Our target is Immunity protein 53, from Bacteroidota, or possibly one domain of it: MKKITVKEPITGETLVLLGQPEDYNGSQGWRIITPEKDSFVMIEQDGTWQVVDDEIHPEIVEAIGKALRTYARYNSLS

Our starting binder is a nanobody, numbered sequentially along its chain: EVQLVESGGGVVQPGGSLRLSCVASRILTDDTYMAWYRQTPGNQRDWLATIGVGNKTTYADSVKGRFTVSRDNAKNTVYLQMNSLRPEDTALYYCRDVFRPYWGQGTLVTVSS

The two are predicted to dock like this:
């Protein structure tokens, strides 16, 4: 699992999440785990991030997706 | 699906105090991020305060020192203690789970002489 640091878009508060790559229907997705241990899967389709198994605030989803793209660049996405 | 019910609003004079309550339909823990917002007609909701992991609190500059957020996990309730109220604090007040897109009905606070 990977530590993902995200700035909450309204407050600027640092949120610390865990992420793990996970295949979803042949696409590379990410399982995101919140501090209270809820989890959900994110995929990127057509340049936008979506949550496939839960209802998460859209601005939070976008912030996580941005962090995932930055993380992938630094770590040479396989 | 999370439901949130705000209460404790009312009419109060400038300089007065109120405590708002937010009862959640699910179990809250010390790791749950909850926040308070307010909204005046025709404007976006303004963030006021957050309580998060380990009961760490963060406040908007406009309310820092006057408002205090806390929670009682045994009652699934988050509180907003508002002191030294001013007419510009008149608004509809909401609580929210930071990760979820749900809003309650809000509780109205009116500060007038």
């Amino acid at each position: 699992m990977k530590k993902i640091t995200v700035k909450e878009p309204i407050t600027g508060e640092t949120l610390v999440l865990l992420g793990q790559p996970e295949d979803y229907n042949g696409s590379q997705g990410w399982r995101i785990i919140t501090p209270e241990k809820d989890s959900f899967v994110m995929i990127e389709q057509d340049g936008t991030w979506q949550v496939v198994d839960d209802e998460i605030h859209p601005e939070i989803v976008e912030a996580i997706g941005k962090a995932l793209r930055t993380y992938a660049r630094y770590n040479s996405l396989s | 699906e999370v439901q949130l019910v705000e209460s404790g609003g009312g009419v109060v004079q400038p300089g007065g105090s109120l405590r708002l309550s937010c009862v959640a339909s699910r179990i809250l823990t010390d790791d749950t991020y909850m926040a308070w917002y307010r909204q005046t007609p025709g404007n976006q909701r303004d963030w006021l305060a957050t309580i998060g992991v380990g009961n760490k609190t963060t406040y908007a500059d406009s309310v820092k020192g006057r408002f205090t957020v806390s929670r009682d996990n045994a009652k699934n309730t988050v509180y907003l203690q508002m002191n030294s109220l001013r007419p510009e604090d008149t608004a509809l007040y909401y609580c929210r789970d930071v990760f979820r897109p749900y809003w309650g009905q809000g509780t109205l606070v009116t500060v007038s002489s």

The site on the target takes in a hydrophobic patch around L15, L17 and I60, the loop carrying I10 and T11, and many acidic residues, including E13, E36, D38, D54 and E55. Every structure and every change in binding here is computed, and none is measured. Each variant is compared with its parent, the best design so far, and mutations are always in the binder.

We begin with R to Y at position 26, in CDR1, and P to V at position 101, in CDR3. R26 forms a salt bridge with the target's E36, while P101 rests on its E55, I56 and H57. Once both mutations are made, the binder is predicted to grip more loosely. No reliable pose emerges. Tyrosine cannot form that salt bridge, but either mutation could be responsible.

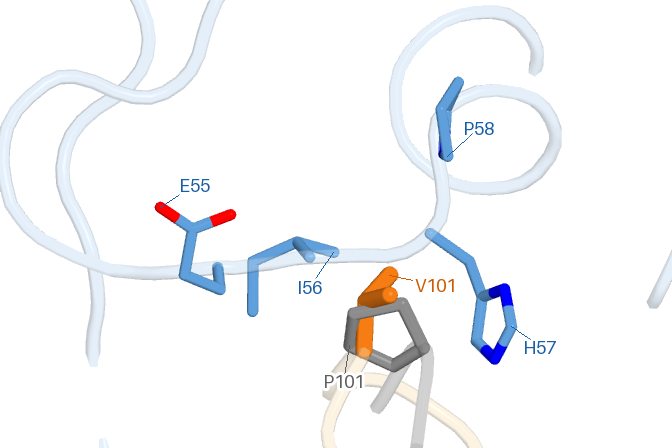
P to V at position 101 beside the target's E55, I56, H57 and P58, with the old side chain gray, the new one orange and target residues blue. These views use one predicted model apiece and draw its polar contacts as dashes; the text counts only contacts that most of the models share.

Next is F to D at position 99, in CDR3. F99 lies against the target's L15, L17, T34 and I60, and its backbone hydrogen-bonds to that of H57. If this mutation were made, binding would probably be compromised. The variant's placement is uncertain, but burying a charge among hydrophobic side chains is likely to be costly.

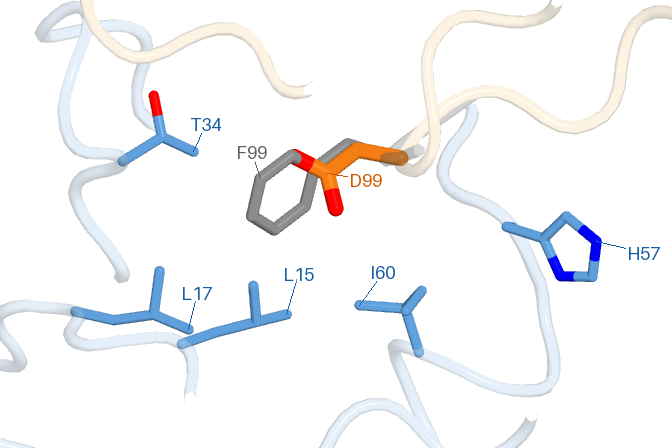
F to D at position 99, laid onto the parent's pose near the target's L15, L17, T34, H57 and I60.

Now take R to P at position 100 with P to L at position 101. R100 forms salt bridges with the target's D38 and D54, and P101 covers its E55 to H57. Given this pair, predicted binding drops. There is no dependable structure, though proline removes the positive charge and constrains the backbone, and either effect could hurt.

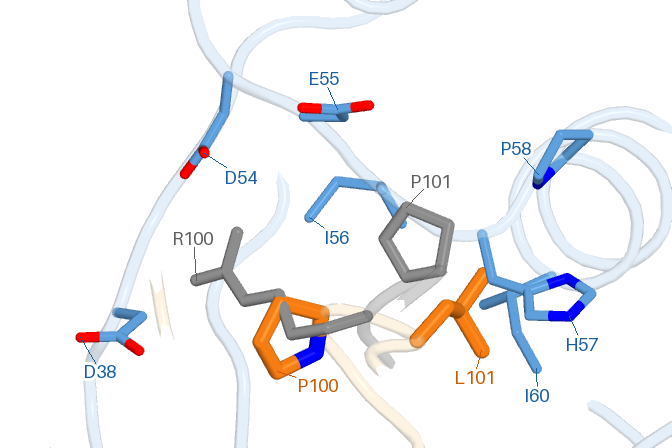
R to P at position 100 and P to L at position 101, laid onto the parent's pose near the target's D38 and D54 to H57.

What about R to N at position 100, alone? Besides its salt bridges, the arginine touches the target's I56 and hydrogen-bonds to the backbone of E55. Per the model, this mutation probably impairs recognition. The pose is again unresolved. Asparagine is short and neutral, which suggests that polarity alone cannot satisfy the target's aspartates.

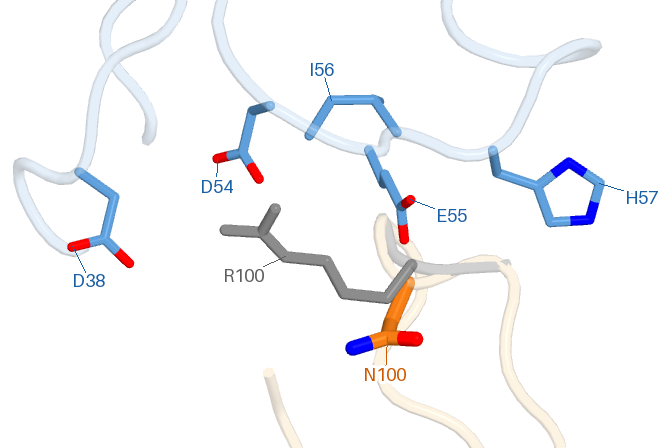
R to N at position 100, with the target's D38 and D54 to H57.

We return to P to V at position 101, by itself, where proline sits against the target's E55, I56 and H57. Once it is made, the binder is expected to hold on more tightly. Valine keeps those contacts and adds a backbone hydrogen bond to E55, plausibly because it has the amide hydrogen that proline lacks. The binder's R100 and Y102 lose their hydrogen bonds to E55, but its R96 gains a salt bridge with the target's E59. This becomes the parent, and suspicion for the first result falls on tyrosine at 26.

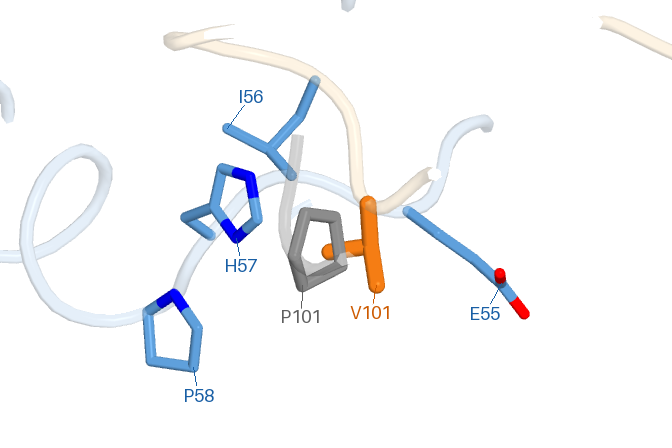
P to V at position 101, with the target's E55 to P58.

In CDR1, we have Y to F at position 33. The tyrosine touches the target's E13, L15 and P35. If its hydroxyl were removed in this way, binding would probably suffer. Of those partners, phenylalanine keeps only L15, and the binder's V53 also leaves the target's P35. That thinner packing may explain the loss.

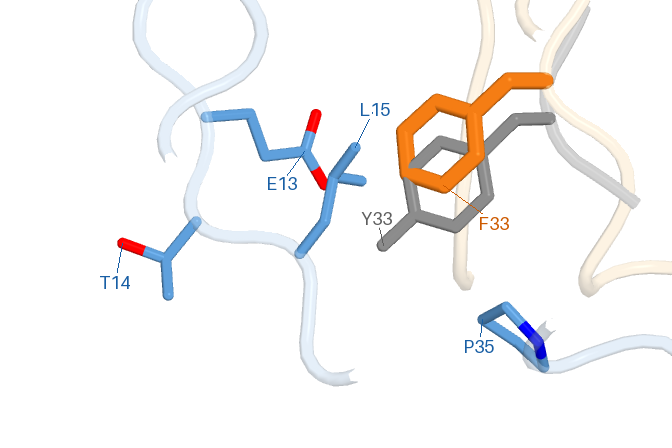
Y to F at position 33, with the target's E13, T14, L15 and P35.

Then come R to I at position 100 and V to A at position 101. The arginine pairs with the target's D38 and D54, and the valine lies along its E55 to H57. With these mutations, computed binding falls sharply. No trustworthy pose is found. Losing the charge fits the earlier results at 100, although alanine's smaller surface may contribute.

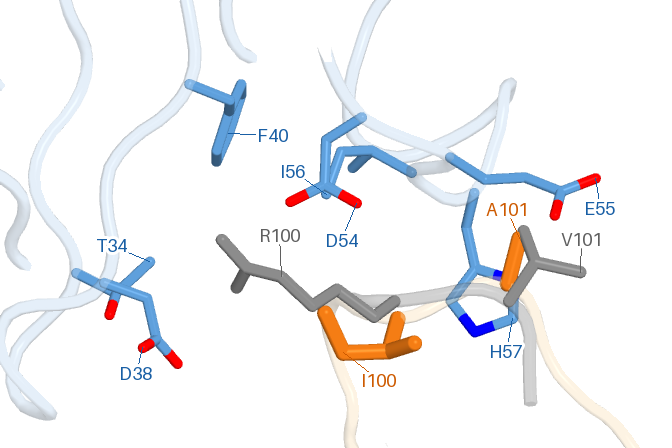
R to I at position 100 and V to A at position 101, with the target's D38, F40 and D54 to H57.

Consider T to V at position 58, in CDR2, with R to Y at position 96, in CDR3. T58 only grazes the target's E13, while R96 hydrogen-bonds to its H57 and pairs with E59. Per the model, recognition is probably badly impaired. Both positions lose polar interactions they could otherwise make, but without a credible pose we cannot assign the damage.

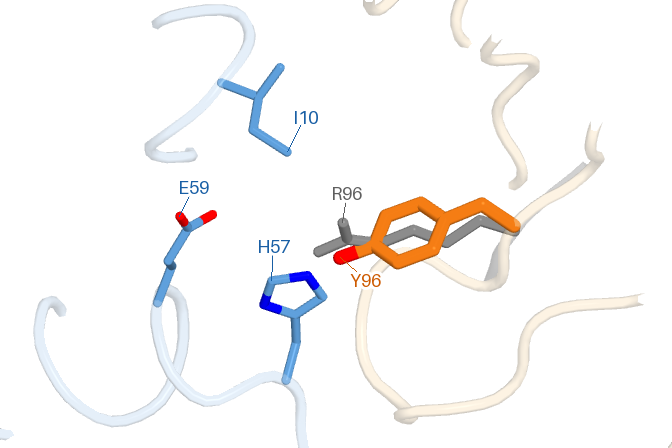
R to Y at position 96, with the target's I10, H57 and E59.

Next is F to L at position 99, whose ring contacts the target's L15, L17, T34, P35 and I60. Once this mutation is made, the predicted grip is far looser. The variant has no settled placement. Leucine is hydrophobic too, so the patch apparently needs the size or flat shape of the ring.

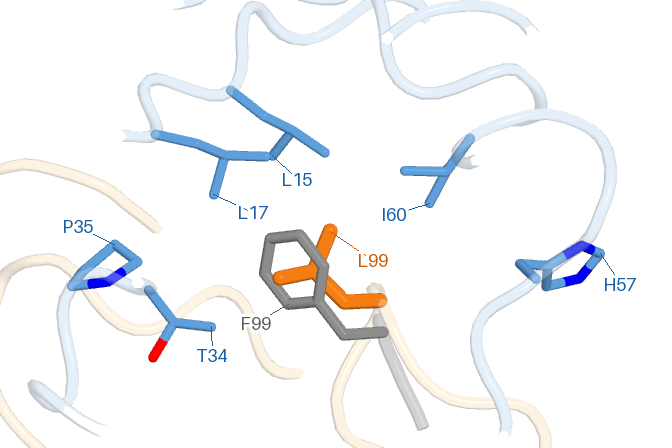
F to L at position 99, with the target's L15, L17, T34, P35 and I60.

Over in CDR2, we try T to L at position 50, where threonine just brushes the target's T11. If this were made, binding would probably improve. Leucine packs against both T11 and E13, and the binder's framework Y37 picks up the target's I10. The longer side chain seems to fill space that threonine leaves empty. We carry it forward.

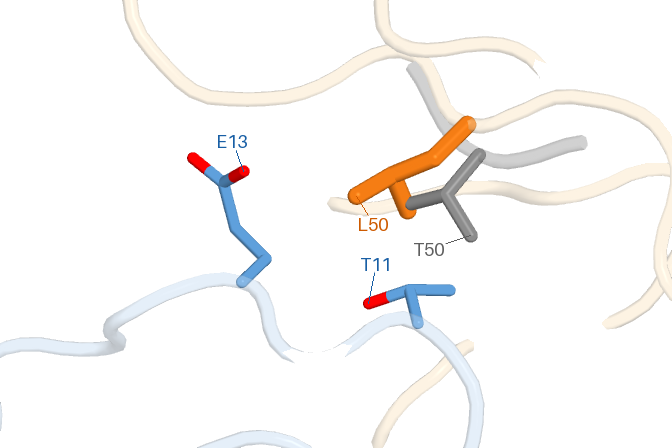
T to L at position 50, with the target's T11 and E13.

Now come D to V at position 31, in CDR1, and R to G at position 96. D31 leans on the target's P35 and E36, and R96 engages its H57 and E59. Given both, predicted binding stays about level. Valine keeps the aspartate's contacts, while glycine makes no lasting ones. Either the arginine is dispensable, or removing a negative charge beside E36 offsets its loss. The parent stays.

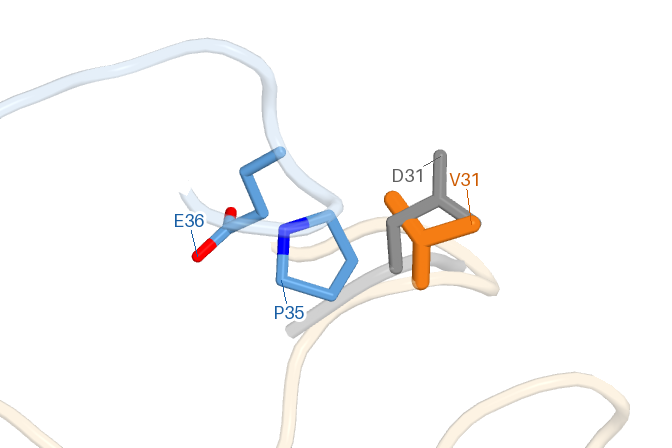
D to V at position 31, with the target's P35 and E36.

The next variant pairs D to M at position 31, again beside the target's P35 and E36, with F to W at position 99, on its hydrophobic patch. Per the model, recognition probably suffers severely. No convincing pose results. Since position 31 has accepted valine, an oversized tryptophan is the likelier culprit, though it is not tested alone.

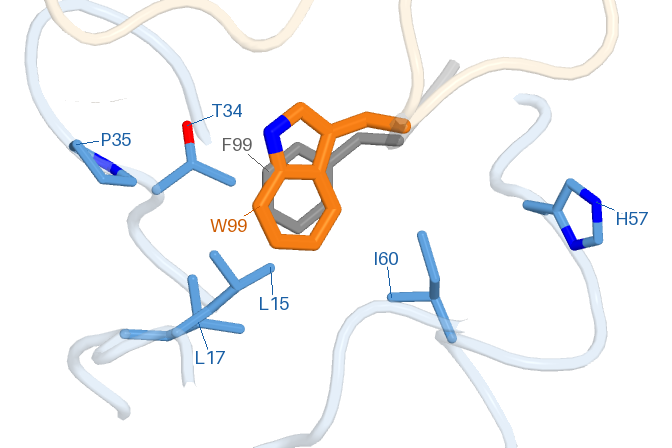
F to W at position 99, with the target's L15, L17, T34, P35 and I60.

Within CDR3, take V to I at position 98 and R to K at position 100. V98 skims the target's E8, L15, H57 and I60, and R100 bridges its D38 and D54. Once these are made, the modelled grip tightens. Isoleucine settles against E8, and lysine preserves both salt bridges. Extra packing with the charge intact is a reasonable explanation, but the mutations share the credit. Both enter the parent.

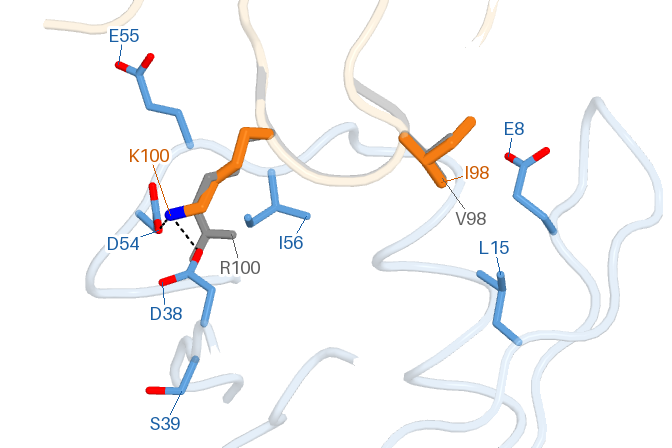
V to I at position 98 and R to K at position 100, with the target's E8, L15, D38 and D54.

Then we have T to N at position 58, which makes only glancing contact with the target's E13. If this were made, binding would probably be little affected. Asparagine stays just as distant from E13, so there seems little to gain or lose. We keep threonine.

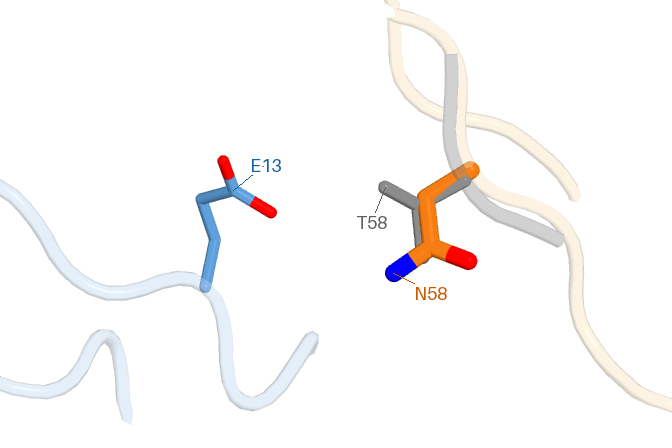
T to N at position 58, with the target's E13.

Now we combine Y to F at position 33 with R to Y at position 96. Y33 touches the target's E13 and L15, and R96 its H57 and E59. Given the two together, predicted binding rises. F33 now also reaches E8, and Y96 trades the salt bridge for packing on I10 and H57. Elsewhere, the binder's T58 meets the target's T11, and its D97 no longer crowds the like-charged E36. Each mutation appeared in a losing variant earlier, so the benefit probably depends on their pairing or on the updated parent. Both are carried forward.

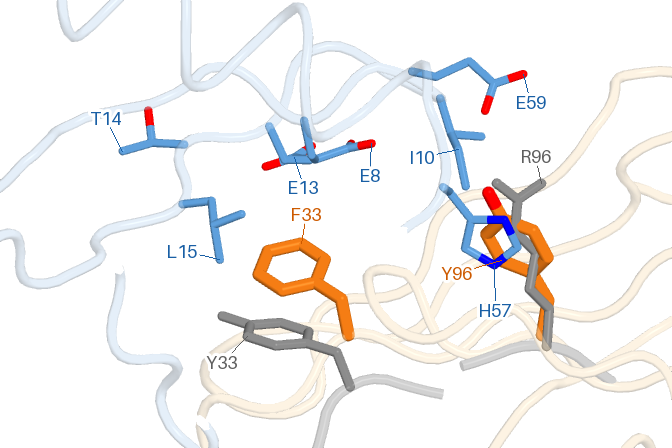
Y to F at position 33 and R to Y at position 96, with the target's E8, I10, E13, L15, H57 and E59.

We revisit T to N at position 58, with threonine now resting on the target's T11. Per the model, this probably weakens recognition. Asparagine leaves T11 and hardly reaches E13, while the binder's F33 loses the target's E8. The same mutation may cost more here because threonine has a contact to give up.

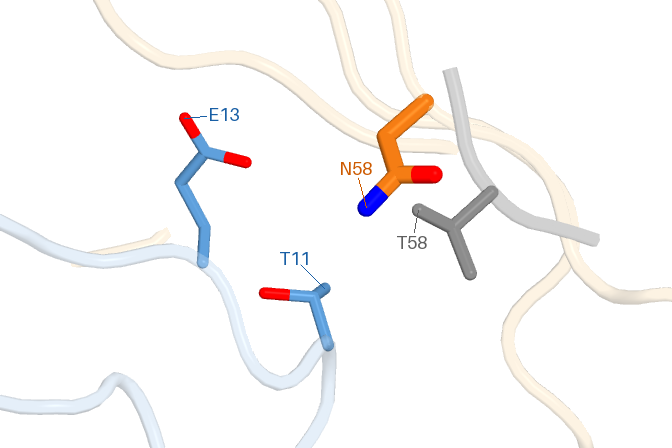
T to N at position 58, with the target's T11 and E13.

Next are T to S at position 32, in CDR1, and N to G at position 55, in CDR2. T32 hydrogen-bonds to the target's E36 and packs against it, while N55 has no regular partner. Once these are made, the predicted grip is about the same. Serine loses the packing but keeps the hydrogen bond, and glycine stays clear of the target. The hydroxyl appears to be enough. The parent is unchanged.

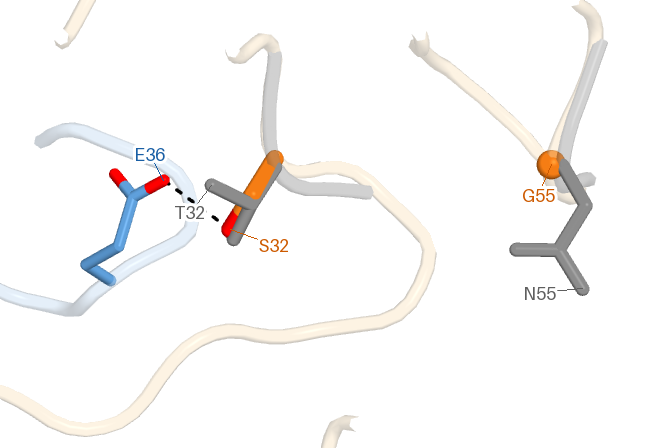
T to S at position 32 and N to G at position 55, with the target's E36.

Now pair T to S at position 32 with T to N at position 58, whose threonines contact the target's E36 and T11, respectively. If both were made, binding would probably be essentially untouched. Serine holds on to E36, and this time asparagine stays on T11 and hydrogen-bonds to E13. That may be why it escapes the earlier penalty, though the contacts do not explain its different placement. We keep the parent.

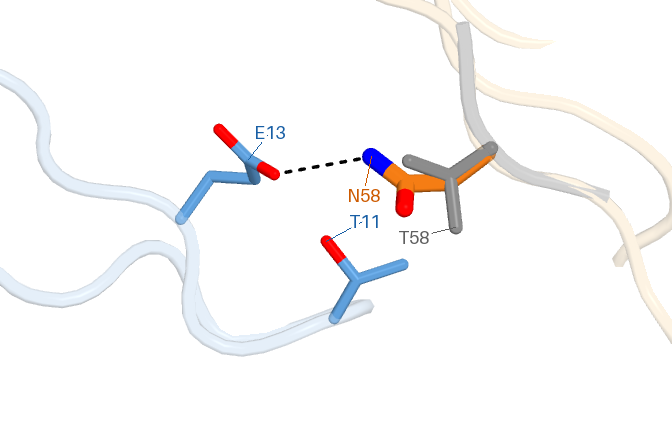
T to N at position 58, with the target's T11 and E13.

Here is R to H at position 26 with I to T at position 98. R26 lies against the target's E36, and I98 against its E8. Given these mutations, computed binding drops steeply. Histidine still touches E36, but threonine moves from E8 to I60. The binder's W47 and Y96 lose the target's T11 and I10, respectively, and its D97 again approaches E36. Less positive charge and less hydrophobic bulk could both contribute.

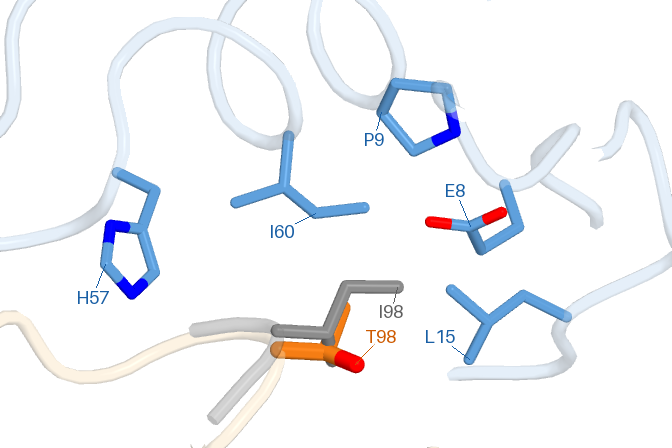
I to T at position 98, with the target's E8, P9, L15, H57 and I60.

That leaves our best design, which carries F33, L50, Y96, I98, K100 and V101, has a confidently modelled interface, and is predicted to bind far better than the start: EVQLVESGGGVVQPGGSLRLSCVASRILTDDTFMAWYRQTPGNQRDWLALIGVGNKTTYADSVKGRFTVSRDNAKNTVYLQMNSLRPEDTALYYCYDIFKVYWGQGTLVTVSS

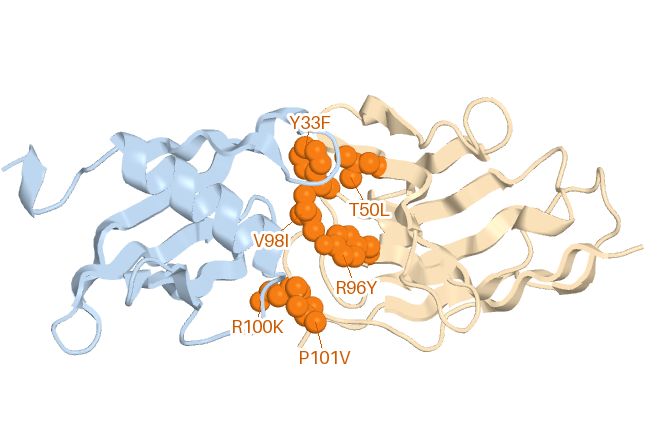
The final complex, with the target pale blue, the binder pale orange and the side chains that differ from the start as orange spheres.

So what does this target want? The predictions favor an interface centered on CDR3. They call for phenylalanine at 99, on the target's L15, L17 and I60, and a long positive side chain at 100, facing its D38 and D54. At 101, they favor valine, whose backbone can hydrogen-bond to the target's E55.

Around that core, they favor leucine at 50 against the target's T11, a hydroxyl at 32 for its E36, and isoleucine at 98, which is supported only alongside lysine at 100. Phenylalanine at 33 and tyrosine at 96 are best taken together. The safer choices elsewhere are arginine at 26 and threonine at 58. What they discourage most consistently is replacing the ring at 99 or removing the charge at 100.